# Shaping a nanobody against a DUF1801 protein

The target is a DUF1801 domain-containing protein from Maritimibacter. Its site combines helix, strand and loop residues, several of them aromatic.

Target sequence: MSMPDPHTEYLARLPADQCAALTALSARIRTRLPRAEACISYAMPAFRVTSSTGKPAIAAGFAAFTRHLGFYPFSGSIVPQLAPRLAKAGFKTSKSGVTFTPGHPLPDWALDDLIRLRLAEIG

Starting nanobody: QVQLVESGGGLVQSGDSLRLSCTASGRDFEDLAMGWYRQAPGKRRELVADIATKSLIIYADSVKGRFTISRDNTKDTVYLQMNSLKPEDTAVYYCNAIDYDEMEDYWGKGTQVTVSS

Predicted starting complex, target first:
Amino acid sequence: MSMPDPHTEYLARLPADQCAALTALSARIRTRLPRAEACISYAMPAFRVTSSTGKPAIAAGFAAFTRHLGFYPFSGSIVPQLAPRLAKAGFKTSKSGVTFTPGHPLPDWALDDLIRLRLAEIG
Amino acid sequence: QVQLVESGGGLVQSGDSLRLSCTASGRDFEDLAMGWYRQAPGKRRELVADIATKSLIIYADSVKGRFTISRDNTKDTVYLQMNSLKPEDTAVYYCNAIDYDEMEDYWGKGTQVTVSS
Repeated sequence: MSMPDPHTEYLARLPADQCAALTALSARIRTRLPRAEACISYAMPAFRVTSSTGKPAIAAGFAAFTRHLGFYPFSGSIVPQLAPRLAKAGFKTSKSGVTFTPGHPLPDWALDDLIRLRLAEIG
Repeated sequence: QVQLVESGGGLVQSGDSLRLSCTASGRDFEDLAMGWYRQAPGKRRELVADIATKSLIIYADSVKGRFTISRDNTKDTVYLQMNSLKPEDTAVYYCNAIDYDEMEDYWGKGTQVTVSS
């Protein structure tokens, strides 16, 4: 028995601007992770990949909040490496996430670097 | 560091209602995804309801239509309204918070709900 796509239902419940922004982000993540499986992890839409040794791992996830959106590489060691550059580009960061809004989406270099560094951790 | 304090559990009869409360401290409540889980003796802890925002609510199939989760960000509190309680709802109910900034989850100590037939 197949289950509904958990990203679709999650996104459909959001306000229109957040739904559009995260739908676009999801497509940009899928381009970078074409073989990842969509799932829910930590109550957020996420992407599971398989390491070179066959171990499953979450490579990326995103979530909506009342006044912002978040992108999460599922690691406490990646965002700090990029934090100065992200701050110069106008993005608030935490240990594990990057905050953005529908009107100020993450640039390609940020997605590229966040995902690349996480895939390197996963192996 | 997030601390969670549950209240509202107790012993009730089948068909009764209870309202559980969970107050969070130590972080901006608006940034936390909140949920309720339960664990009956000899069973795994299972999701009851989860609320990230007012529009992002998930219920376990077994409680849909009977339980309602809500949150009041001005009081840093999440609620679980449990109506039409059944003996099968007997469990310890745990409040859960997810702090996405740290990618950490936190649990309360739990509150016992016992539903007699």

Numbering is sequential along each chain and follows no antibody scheme. Nothing here is measured: structures and binding effects alike are computational predictions. Each step modifies the running best, initially the starting nanobody.

## The fringes of CDR1 and CDR2

The binder's Asp31 only grazes the target's Phe65. What's the verdict on Asp31Ser? Neutral: predicted binding is about the same, so Asp31 stays. Serine makes no lasting contact, and there is probably little here to lose.

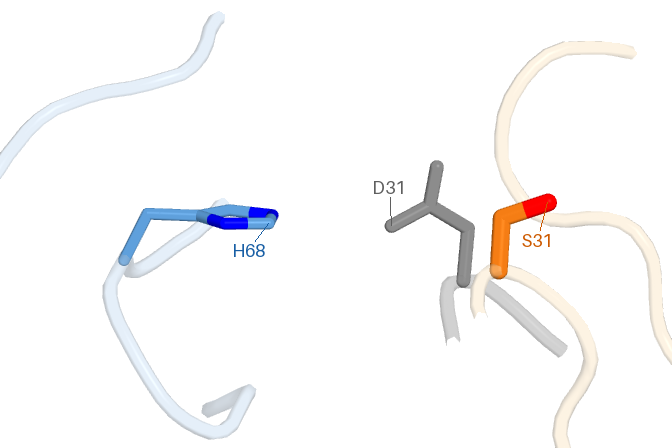
Asp31Ser near the target's His68, with the old side chain gray, the new one orange and the target blue. Dashes in these pictures mark polar contacts in a single prediction; a bond that most other predictions lack is treated as absent in the text.

The binder's Ser55 brushes the target's Arg13. Does Ser55Asp sacrifice binding strength? No, predicted strength is roughly preserved, and the running best stands. Aspartate also only brushes Arg13, forming no salt bridge despite the opposite charges.

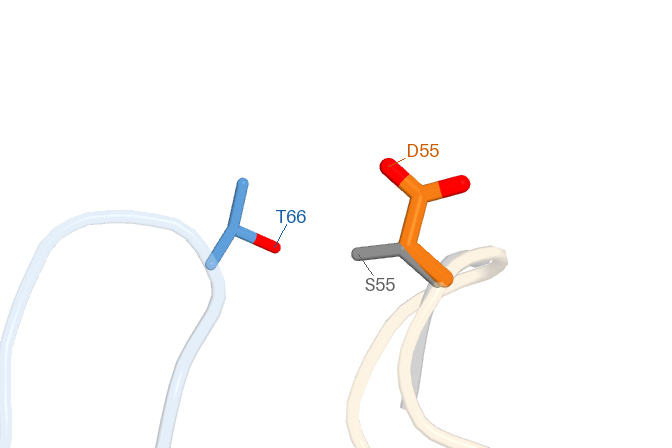
Ser55Asp near the target's Thr66, with the old binder laid onto the new pose.

## CDR3 around the target's Tyr42

The binder's Ile98 rests against the target's Tyr42. Should Ile98Val be considered a downgrade from the running best? Yes, a predicted downgrade, and it is dropped. No reliable pose emerges, so we can only suspect that the shorter valine covers the ring less well.

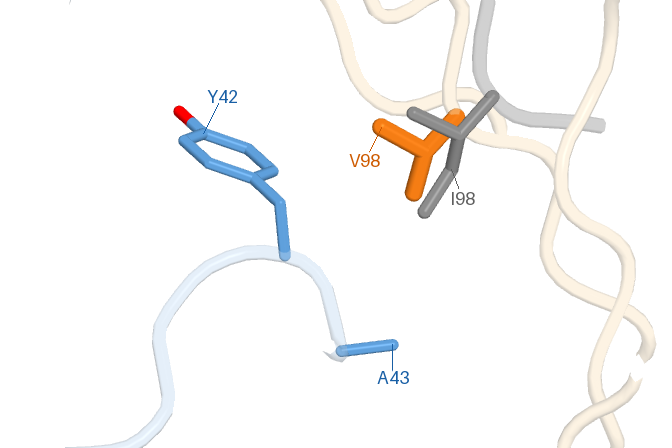
Ile98Val with the target's Tyr42 and Ala43.

The binder's Tyr100 nestles among the target's Tyr42, Met44, Phe65 and Tyr72, hydrogen-bonding to the Tyr42 backbone. Does Tyr100Leu tend to improve or spoil binding? It is predicted to spoil it, so tyrosine stays. The new pose is uncertain, but losing both ring and hydroxyl is a plausible cause.

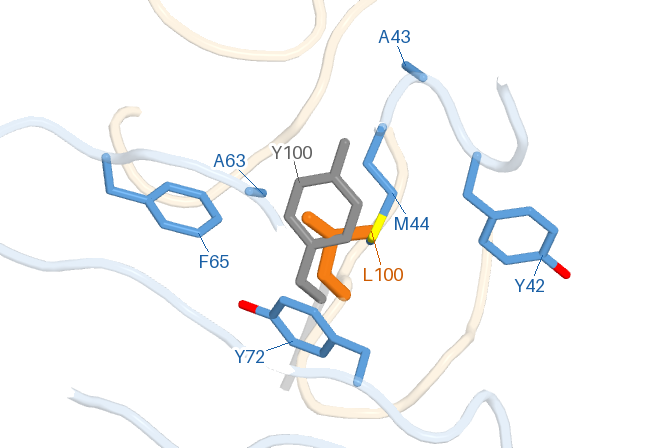
Tyr100Leu among the target's Tyr42, Met44, Phe65 and Tyr72.

## CDR2 and position 103 of CDR3

The binder's Ile58 has no stable contact with the target. What's the verdict on Ile58Asn? Favourable: predicted binding improves, and Asn58 joins the running best. It hydrogen-bonds to Arg13 in a target helix, which isoleucine's hydrocarbon side chain cannot do, and this probably explains the gain.

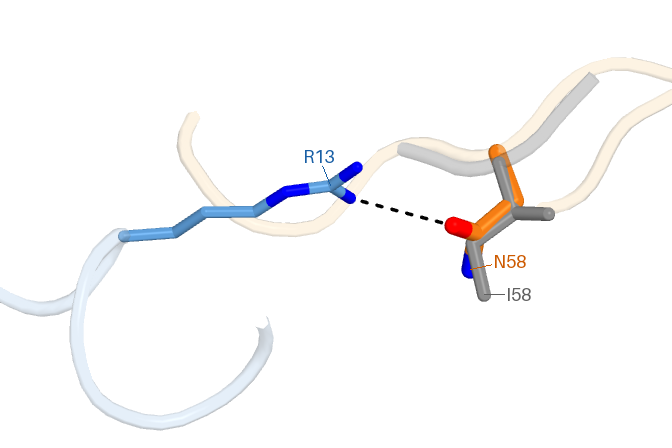
Ile58Asn beside the target's Arg13.

The binder's Met103 touches the target's Tyr42, Met44, Tyr72, Phe74 and Ser96, and its backbone hydrogen-bonds to Tyr42. Does Met103Leu sacrifice binding strength? No, computed strength is about level, though the substitution is not adopted. Leucine loses Met44 and Tyr72, and the binder's Asp101 loses a hydrogen bond to the target's Ser94, so those contacts seem dispensable here.

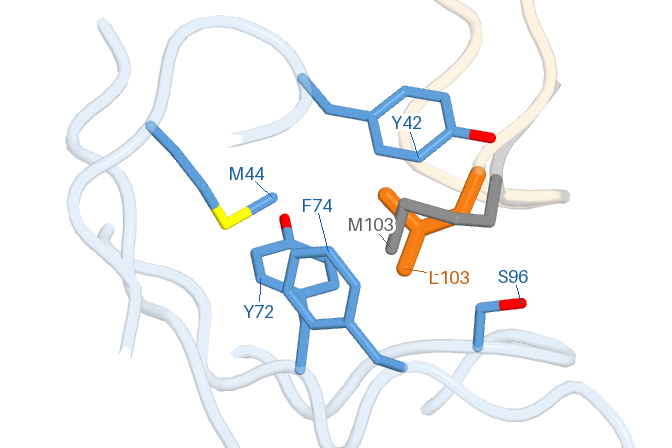
Met103Leu among the target's Tyr42, Met44, Tyr72, Phe74 and Ser96.

The next step pairs that same replacement of Met103 with Ala52Leu in CDR2, where alanine makes no lasting contact. Is Ala52Leu with Met103Leu a downgrade? No, a predicted upgrade, and both are carried forward. Leu52 reaches the target's Phe65, while Leu103 holds the target's Tyr42 and Phe74. The Asp101 bond again disappears, and the binder's Glu102 backbone gains one to the target's Ser96. Since Met103Leu alone is neutral, the likely contributor is Leu52, a nonpolar side chain covering an aromatic ring.

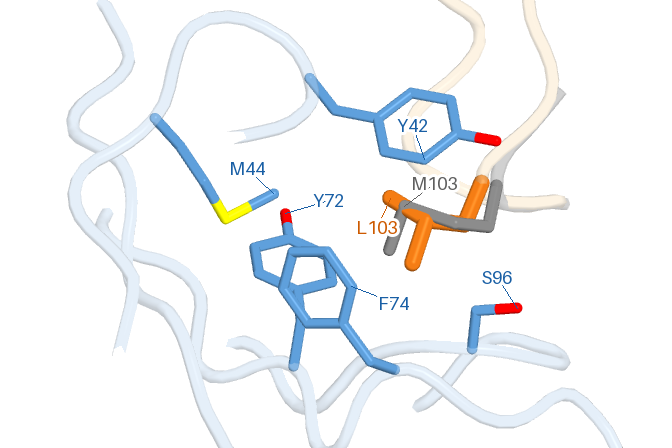
Met103Leu in the paired step, with the target's Tyr42, Met44, Tyr72, Phe74 and Ser96.

## CDR3 along the target's Ser94 to Ser96 loop

The binder's Asp101 lies against the target's Ser94, and its backbone hydrogen-bonds to Ser94 and Ser96 in the current model. Does Asp101Tyr tend to improve or spoil binding? It tends to spoil it in the prediction, and is set aside. Tyrosine touches the target's Ser94 and Lys95 and keeps backbone bonding to Ser96. The Ser94 bond goes, but it comes and goes in other models too, making it a weak explanation.

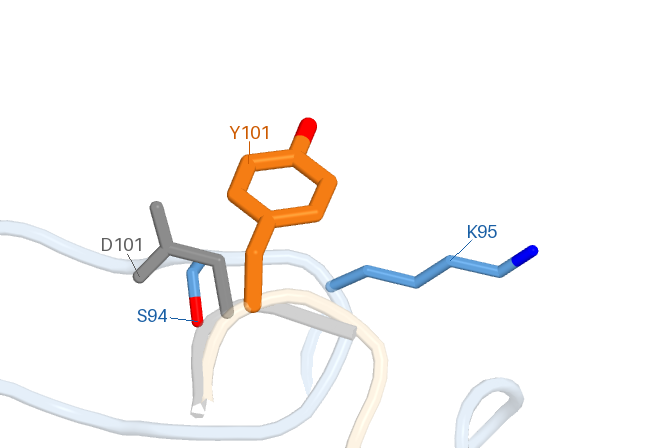
Asp101Tyr beside the target's Ser94 and Lys95.

With Asp101 still against that loop, what's the verdict on Asp101Ile? Unfavourable, with weaker predicted binding, so aspartate remains. Isoleucine keeps only the backbone pairing with the target's Ser96. A greasy side chain may be a poor match for this polar loop.

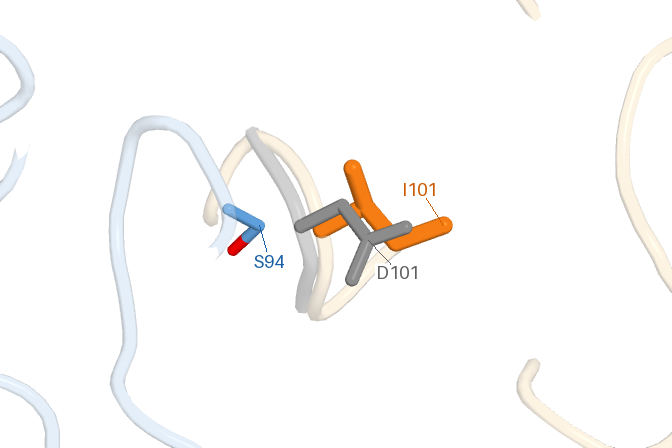
Asp101Ile beside the target's Ser94.

## CDR2 beside the target's helix

The binder's Ser55 now skims the target's Arg13 and Pro15. Does Ser55Asn sacrifice binding strength? No, predicted strength improves, and Asn55 is kept. It hydrogen-bonds to the backbone of Arg13. Its amide reaches farther than serine and, unlike aspartate, can donate a hydrogen bond, which may explain the preference.

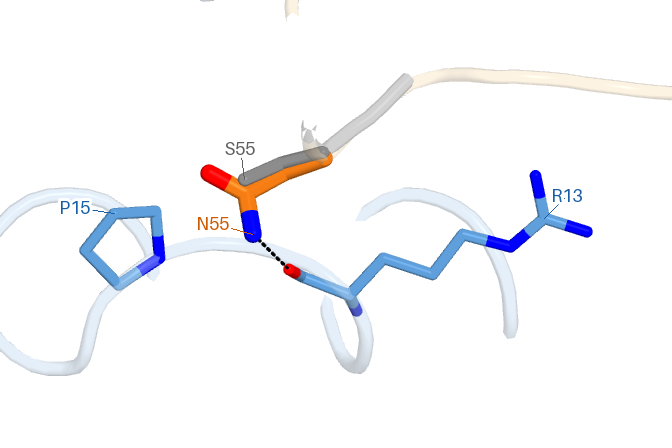
Ser55Asn with the target's Arg13 and Pro15.

The binder's Leu56 sits against the target's Tyr10, Leu14 and Ala64. Should Leu56Met count as a downgrade? Yes, a large one by prediction, and leucine stays. Methionine retains Tyr10 and Ala64 but loses Leu14, suggesting that a branched side chain fills this patch better than a flexible, unbranched one.

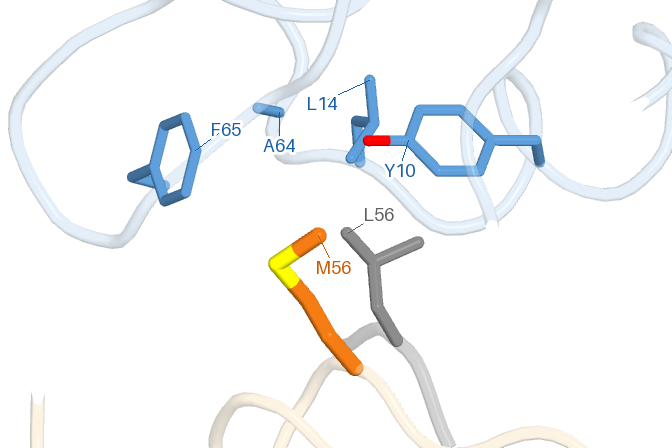
Leu56Met among the target's Tyr10, Leu14, Ala64 and Phe65.

## Across the CDR3 face

The binder's Asp101 still touches the target's Ser94 and bonds through its backbone to Ser96. Does Asp101Phe improve or spoil binding? It is expected to spoil it badly, and is discarded. Phenylalanine makes similar contacts, but the binder's Glu102 loses its salt bridge to the target's Lys95. The ring may unsettle its neighbour, and again a larger, less polar residue fares worse than aspartate.

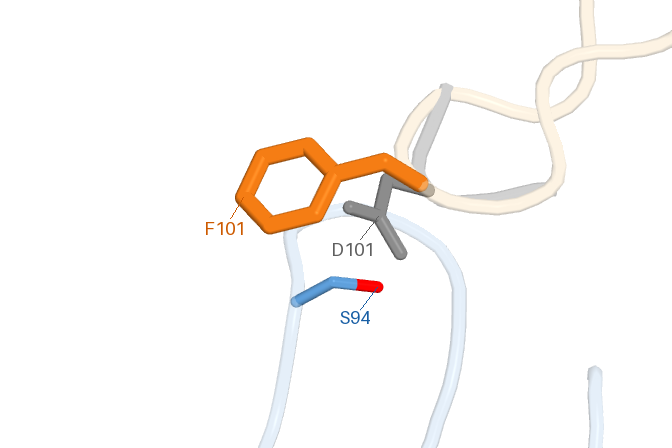
Asp101Phe beside the target's Ser94.

The binder's Glu104 has only glancing contact with the target's Tyr42. What's the verdict on Glu104Gly? Very unfavourable, with far weaker predicted binding, so glutamate stays. Glycine also just grazes Tyr42. Although the binder's Tyr100 and Asp101 gain contacts, Glu102 loses its salt bridge to the target's Lys95 and its hydrogen bond to Ser96. Glycine's flexibility may loosen CDR3.

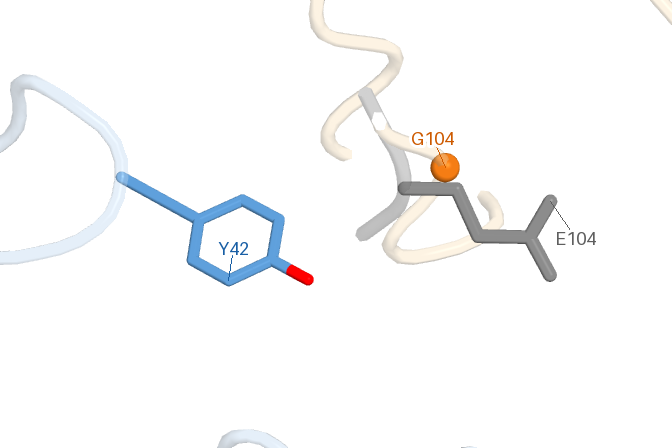
Glu104Gly near the target's Tyr42.

The binder's Leu103 leans on the target's Tyr42 and Phe74, its backbone bonded to Tyr42. Does Leu103Val sacrifice binding strength? Yes, a great deal of predicted strength, and leucine is retained. Valine keeps the same partners, so its own contacts do not explain the drop. Among shifts elsewhere, the binder's Glu102 loses its bond to the target's Ser96, hinting that the shorter residue reshapes CDR3.

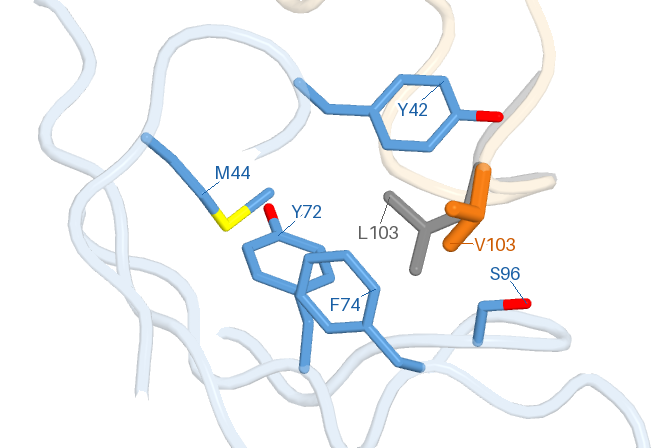
Leu103Val among the target's Tyr42, Met44, Tyr72, Phe74 and Ser96.

The binder's Tyr100 bonds to the target's Tyr42 backbone and touches its Met44, Phe65 and Tyr72. Is Tyr100Val a downgrade from the running best? Yes, a steep predicted downgrade, and it is dropped. Valine touches Tyr42, Met44 and Tyr72 but loses Phe65 and the hydrogen bond, and the binder's Glu102 loses its salt bridge. As with leucine, a smaller aliphatic residue apparently cannot replace the ring and hydroxyl.

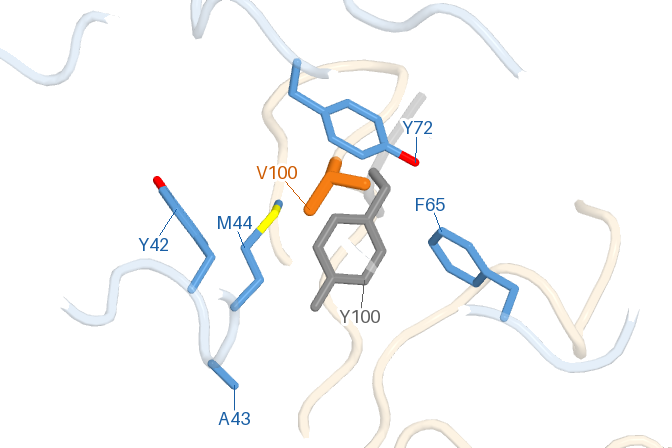
Tyr100Val among the target's Tyr42, Met44, Phe65 and Tyr72.

## Around the target's Ala43 and Phe65

The binder's Ala33, in CDR1, has no consistent partner on the target. Does Ala33Arg tend to improve or spoil binding? It is predicted to improve it, and enters the running best. Arginine lies against the target's Ala43, and the binder's Asp31 settles onto the target's Phe65. No salt bridge to the target appears, so reach may matter more than charge.

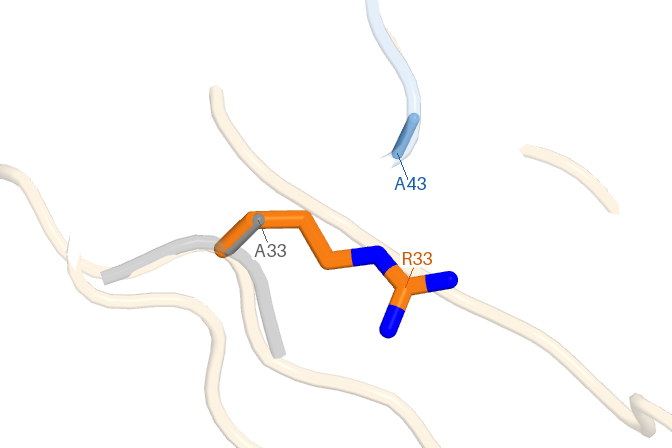
Ala33Arg beside the target's Ala43.

The binder's Leu52 rests on the target's Phe65. What's the verdict on Leu52Tyr? Strongly unfavourable, with much weaker computed binding, so leucine stays. Tyrosine keeps Phe65 and hydrogen-bonds to the target's Ala43 backbone. However, the binder's Asp31 leaves Phe65, its Asn55 loses the bond to the target's Arg13, and its Glu102 no longer lies against the target's Lys95. The larger ring probably nudges the binder out of position.

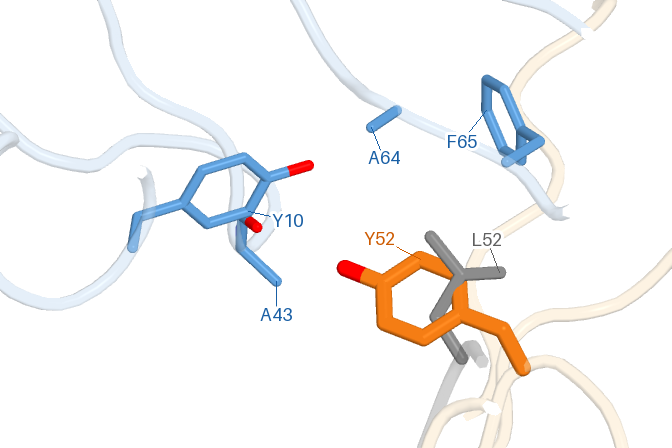
Leu52Tyr among the target's Tyr10, Ala43, Ala64 and Phe65.

## The whole interface

The best design overall carries Ala33Arg, Ala52Leu, Ser55Asn, Ile58Asn and Met103Leu. It is predicted to bind far better than the start, with a confidently modelled interface.

Final sequence: QVQLVESGGGLVQSGDSLRLSCTASGRDFEDLRMGWYRQAPGKRRELVADILTKNLINYADSVKGRFTISRDNTKDTVYLQMNSLKPEDTAVYYCNAIDYDELEDYWGKGTQVTVSS

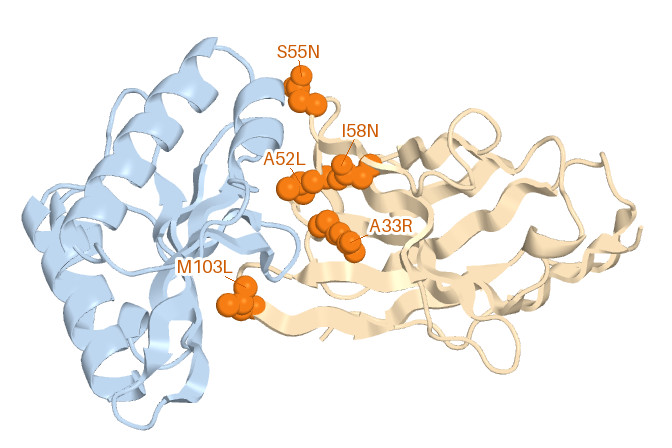
The final complex, with the target pale blue, the binder pale orange and the side chains that differ from the start as orange spheres.

What does this target want from a binder? In CDR3, the predictions favour Ile98, Tyr100 and leucine or methionine at 103 against the aromatic surface around the target's Tyr42. Beside them, the binder's Asp101 and Glu102 engage the target's Ser94 to Ser96 loop, with Glu104 perhaps steadying CDR3. In CDR2, they favour leucines at 52 and 56 for the nonpolar patches and asparagines at 55 and 58 to hydrogen-bond with the target's Arg13. In CDR1, a long arginine at 33 is preferred to alanine.

The predictions argue against shortening the binder's 98, 100 or 103, placing bulky hydrophobic residues at 101, and using glycine at 104, methionine at 56 or tyrosine at 52. A new contact seems to help most when it leaves the rest of the interface largely in place.